Interviewer: An arginine on a strand of the target, shikimate kinase from Sulfurihydrogenibium sp., meets both acidic and hydrophobic side chains of a 69-residue minibinder.

The target sequence is: MKNIYLVGFMGSGKSTVGKILAEKLNMKFVDIDKLIEEKEGMKIKDIFEQKGESYFRELERKQIEAIVNQEGLVVSTGGGLGANLNNMNLMKKNGDVVWLDVSLNTVLDRLKNDQDRPLLKQPIEKIKQLFEERKNVYRLANIRINADKKTPSQIVEEILTKIKRR

The binder starts as: SKAEEIRAFIKEQAAKAADLDKKIDASGGDDDAAIEEFGDAMMPVMQVTQDSPEFQKEFFRLLNEFIAQ

Structure prediction before any mutation:
């Protein structure tokens, strides 16, 4: 079975939805952020702080290039990985890309107490700009799911319906 | 001029992509043909502008402007 990639802004529920989806499809679940942390022995926030964002984006690129050569995976991607045009193209060639579309208000509400996300420590205008910039790339996904005000189970059922229709 | 041709092209493609995005949103993401057409409208722009950050920024500005209409 082809890979299924979940993309979307931080706080869109990619890992939670991805785990449930993988279980229902009897597929392996992969969280790229967790793989990077395991290989580096560092949390992502510490990678940003100590090695920089460009270093982290290169780690993301290496991981996605390895993953697109595999099959039968449900893959949760970081918000920046799926917002890179080259990564999006790689994923679309090798599987179905599912965009979990949540409003910025939902993101901010879900993450208001999360101190480990460097990009959310910026002024609100920069966060809005980042959100809109990334959304332009997420729009290229094969499947769009409006994930606002839905449970993870409801989102998974919508994904299953749209994947079967493809 | 080549620059004028590129600006006309990105404006045309931004308008097409915006109309498709609205159609996709109106369907709740269920219009698979429009999703494919959206990609077809976007990819030639990405190829033409890959070495010009200024044209890419202009394209996305136009896209967001047209979507907001």

What surrounds that arginine?

Designer: It is R144, and it shares the target's site with positively charged R139, K162 and R165 and hydrophobic L85 and L140. All structures and binding effects here are predictions, not measurements, and may be mistaken. Each round edits the best design so far, the parent sequence.

Interviewer: What do I24Q, L63V and N64L do together?

Designer: They are predicted to be strongly deleterious. The binder's I24, in helix 1, rests against target R144, while its L63 and N64, in helix 3, graze target N136. The variant has no reliable placement, and no single edit can be blamed.

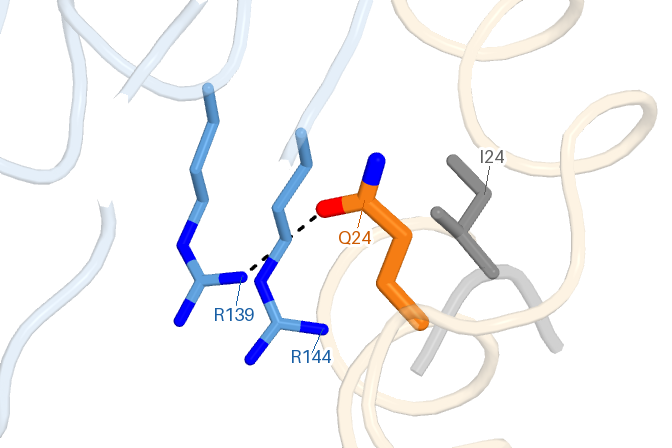
I24Q near target R139 and R144, with the old side chain gray, the new one orange and target residues blue. These views use one predicted model apiece and draw its polar contacts as dashes; only those that persist from model to model count as bonds in the text.

Interviewer: And K23R?

Designer: It is predicted to be neutral, so it is not kept. Neither side chain at this helix 1 position steadily contacts the target.

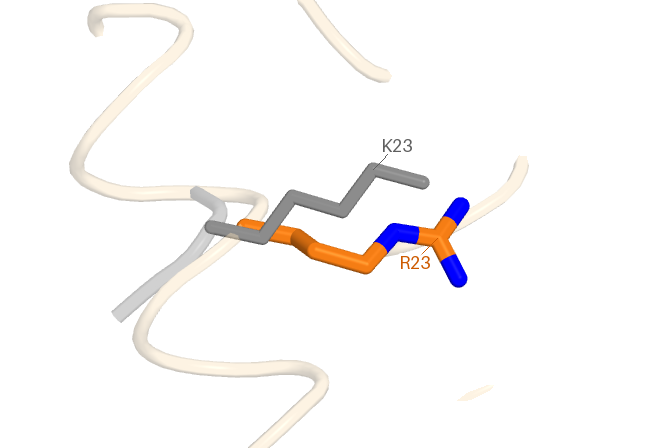
K23R, with no target residue close enough to draw.

Interviewer: What about F38D?

Designer: That is expected to hurt greatly. The binder's F38, in helix 2, lies against target R139 and L140, and aspartate leaves no dependable bound structure. Despite the nearby positive charge, this spot probably needs hydrophobic bulk.

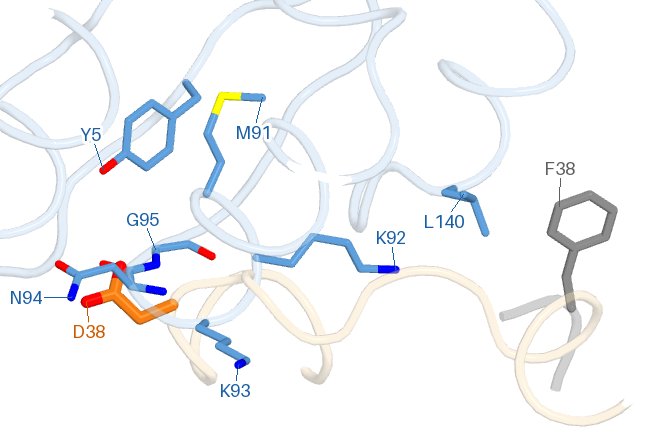
F38D laid onto the parent's pose, with target residues including K92 and L140.

Interviewer: How does I35Q fare?

Designer: The prediction is neutral, and the parent sequence stays. In helix 2, packing against target N142 gives way to a hydrogen bond with the backbone of target A141. Gains and losses here and elsewhere may cancel.

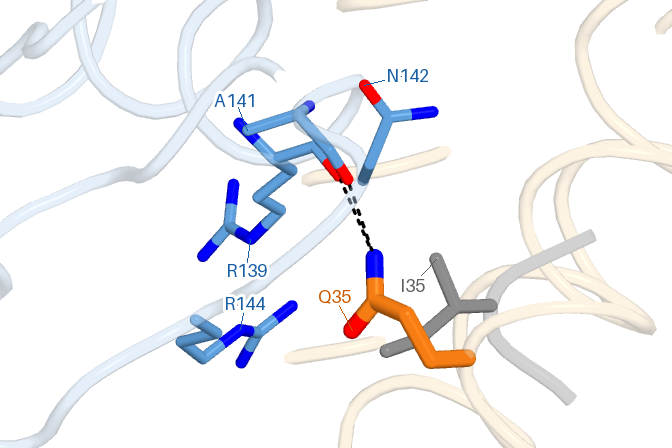
I35Q with target R139, A141, N142 and R144.

Interviewer: What happens with D30E?

Designer: It is predicted to diminish binding. Either acid in this binder loop forms salt bridges with target K162 and R165, but glutamate leans on K162 instead of R165. With charge unchanged, the extra length seems to fit less well.

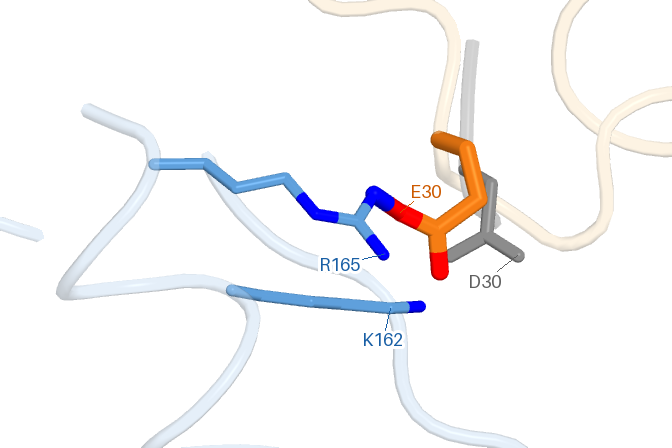
D30E with target K162 and R165.

Interviewer: And D21Q, D32S and N64D?

Designer: Together they are predicted to be neutral and are not kept. Binder position 21, in helix 1, loses its salt bridges to target R139 and R144. Position 32, in helix 2, loses its bridge to target R165, and position 64 its faint contacts. New packing of binder M43 against target N89 and K92 may compensate.

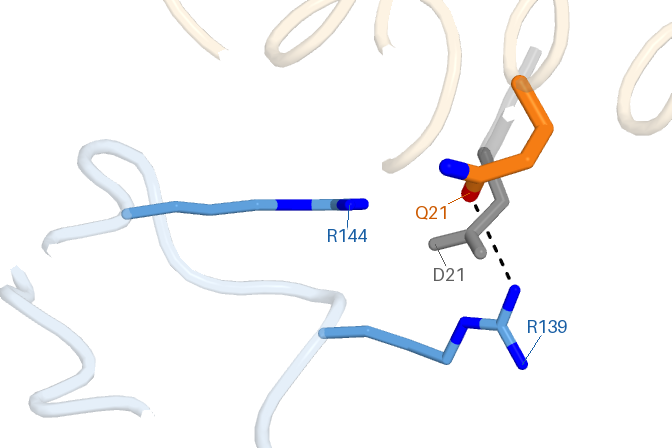
D21Q with target R139 and R144.

Interviewer: What does D21Y do?

Designer: It is predicted to diminish binding sharply. The binder's aspartate pairs with target R139 and R144, whereas the tyrosine variant cannot be placed with confidence. Since glutamine is tolerated here alongside other edits, the ring's bulk may matter beyond the lost charge.

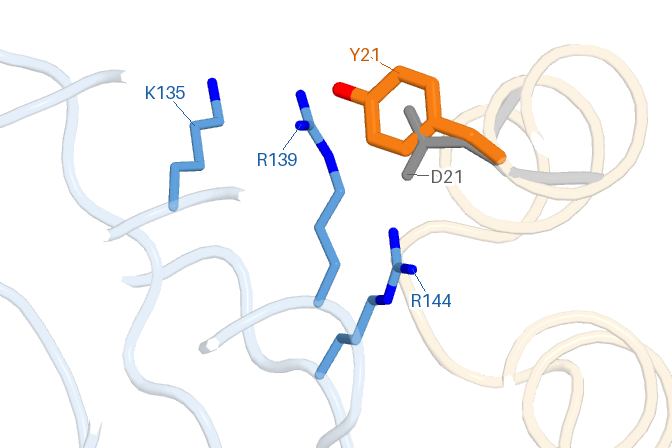
D21Y laid onto the parent's pose, with target K135, R139 and R144.

Interviewer: How about D32S, I35T and I67M?

Designer: This round is expected to hurt. The binder's M67, in helix 3, gains packing against target R139, but its T35 only brushes target A141 and N142. Binder positions 30 and 32 both lose their salt bridges to target R165, a plausible cost, though the edits are not separated.

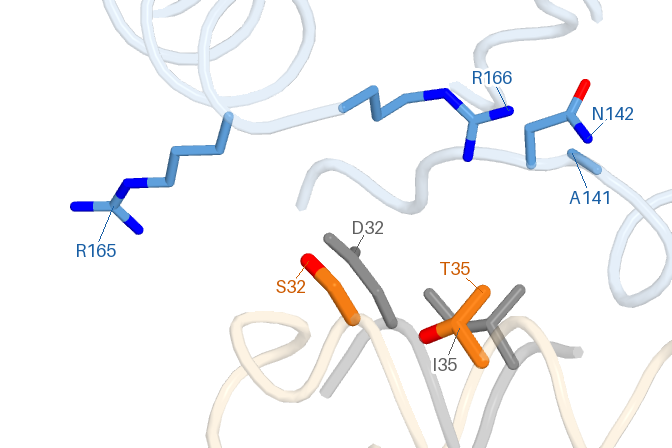
I35T and D32S with target A141, N142, R165 and R166.

Interviewer: And A15G, D30E and D32S?

Designer: The set is predicted to be deleterious. Binder position 15, in helix 1, has no steady contact either way. The binder's E30 retains salt bridges to target K162 and R165, while its S32 loses the link to R165. D30E is unfavorable alone, so it may contribute.

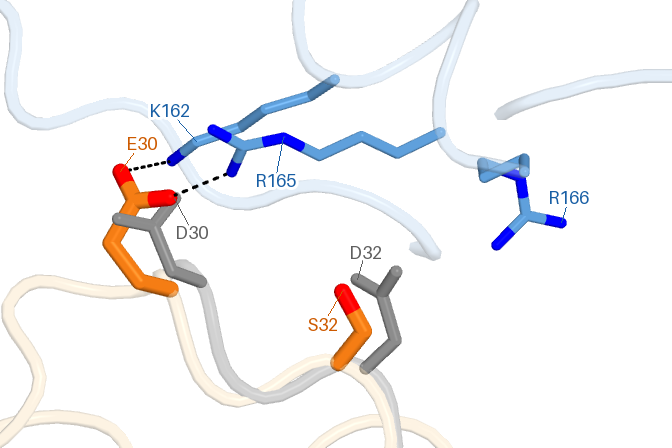
D30E and D32S with target K162, R165 and R166.

Interviewer: What comes of D25L, G39Q and F60A?

Designer: They are expected to hurt severely. In the parent sequence, D25 pairs with target R144, G39 skims target L140, and F60 sits against target N136. With every helix edited and no trustworthy complex, the cause stays open.

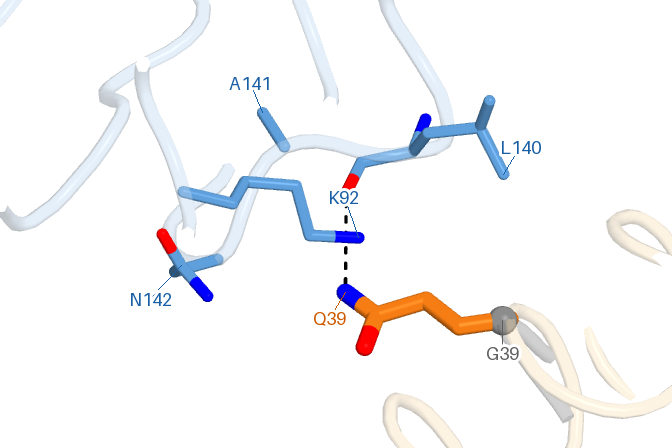
G39Q with target K92, L140, A141 and N142.

Interviewer: What about D30A?

Designer: Binding is predicted to diminish. Alanine gives up this loop position's salt bridges to target K162 and R165, and new contacts elsewhere apparently fall short. Taken with D30E, this suggests that both charge and length matter.

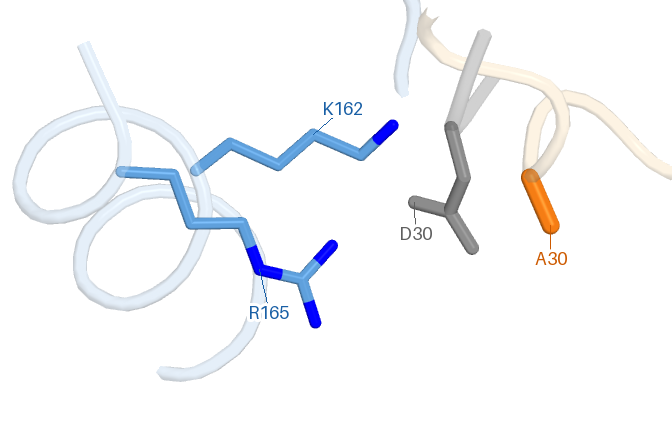
D30A with target K162 and R165.

Interviewer: And G39N?

Designer: It is predicted to be beneficial and enters the parent sequence. Where glycine in helix 2 hardly reaches target L140, asparagine hydrogen-bonds to target K92. An amide oxygen suits a lysine, and that bond may outweigh the packing lost between binder I35 and target N142, and between binder F38 and target L140.

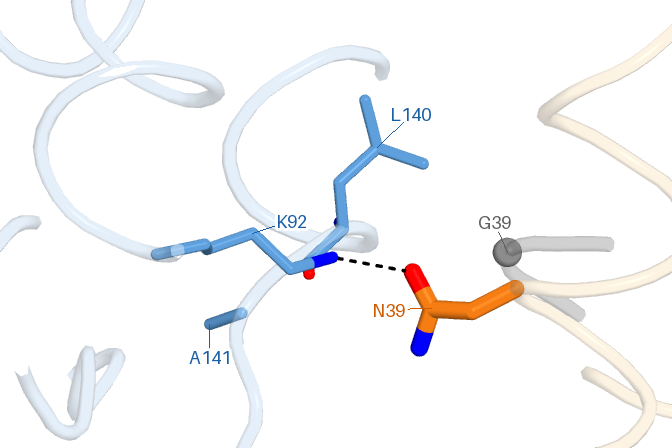
G39N with target K92, L140 and A141.

Interviewer: How does F60H fare?

Designer: That edit is expected to hurt. Phenylalanine in the binder's helix 3 presses against target N136, which histidine scarcely meets. The smaller, more polar ring probably covers this surface less well.

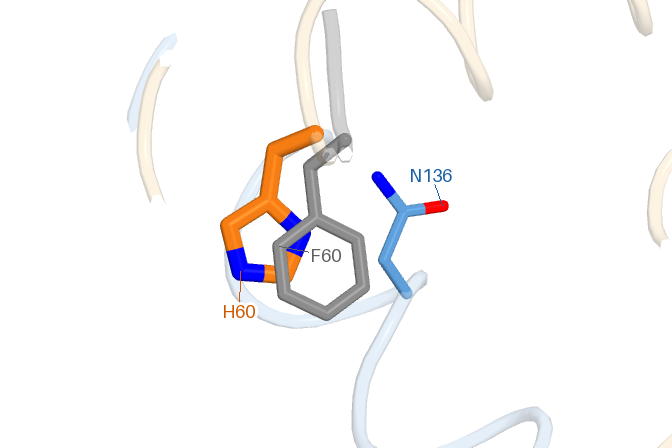
F60H with target N136.

Interviewer: What happens with D21E?

Designer: It is predicted to boost binding and is carried forward. Glutamate keeps the salt bridges to target R139 and R144 and also lies along R139, probably thanks to its longer reach. Elsewhere, binder I35 settles against target R144, and binder D32 replaces D30 in pairing with target K162.

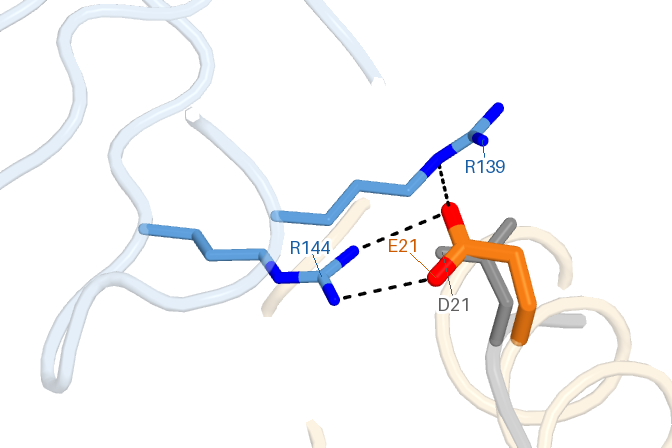
D21E with target R139 and R144.

Interviewer: And I10M, K23R and G29N?

Designer: They are expected to help, and all join the parent sequence. The binder's loop residue N29 keeps glycine's backbone hydrogen bond to target K162, adding a hydrogen bond to target D101 and packing against target R144. Binder Q56 also meets target L85. The helix 1 edits make no steady contacts, so G29N is a plausible contributor, but no variant isolates it.

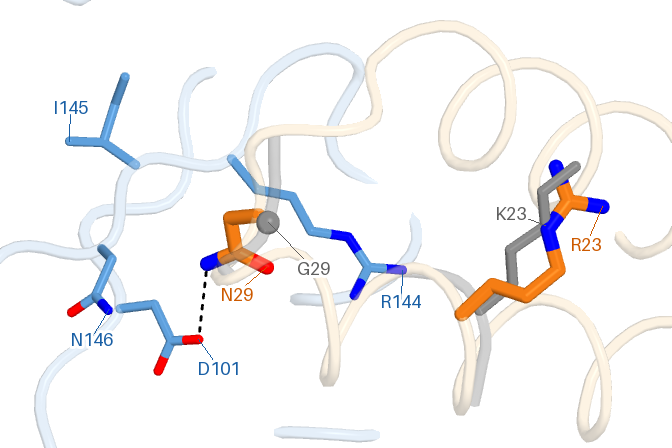
G29N and K23R with target D101, R144, I145 and N146.

Interviewer: What do N29H, M42R and Q56M do?

Designer: They are predicted to be highly deleterious and are dropped. The edits alter the loop asparagine, binder M42 against target L140, and binder Q56 against target L85. No convincing complex emerges, so contacts cannot tell which matters most.

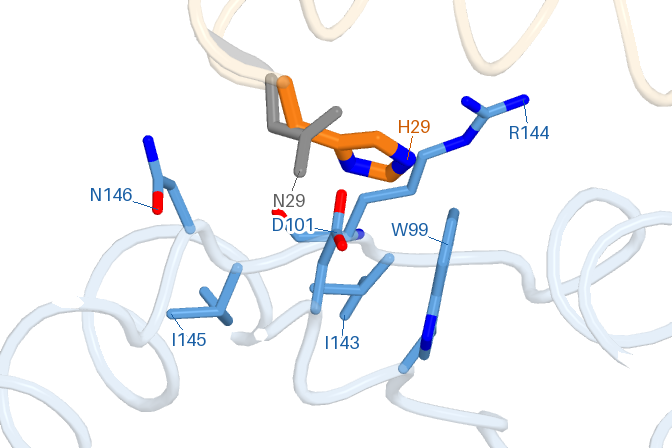
N29H laid onto the parent's pose, with target residues including W99, D101 and R144.

Interviewer: Which design is best overall?

Designer: The one carrying I10M, D21E, K23R, G29N and G39N, which together are predicted to boost binding greatly over the start, with a confidently modelled interface.

Its sequence is: SKAEEIRAFMKEQAAKAADLEKRIDASGNDDDAAIEEFNDAMMPVMQVTQDSPEFQKEFFRLLNEFIAQ

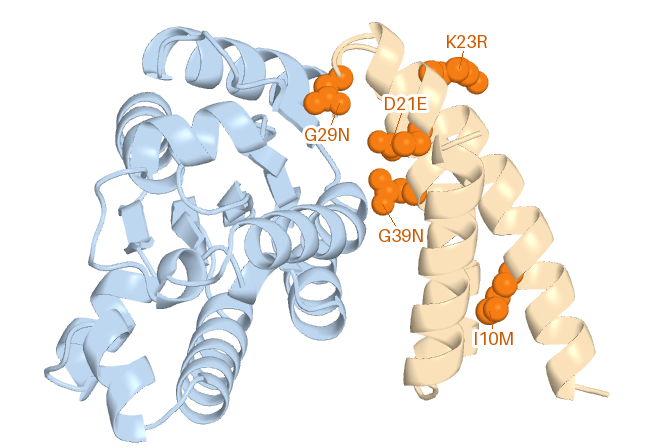
The final complex, with the target pale blue, the binder pale orange and side chains that differ from the start as orange spheres.

Interviewer: What does this target want from a binder?

Designer: The predictions favor acids of suitable length facing its positive charges: glutamate at binder position 21 for target R139 and R144, and aspartate at 32 for target K162 and R165. At binder position 30, aspartate outperforms glutamate and alanine, though it is not among the final contacts.

They also favor asparagine at binder position 39, reaching target K92 and the A141 backbone, and probably at 29, reaching target D101. Hydrophobic support comes from binder I24 and I35 on target R144, binder F38 on target R139, binder M42 and M46 on target L140, and binder F60 on target L85 and N136.

They argue against tyrosine at binder position 21, and against trading the binder's phenylalanines for polar side chains, whether aspartate at 38 or histidine at 60.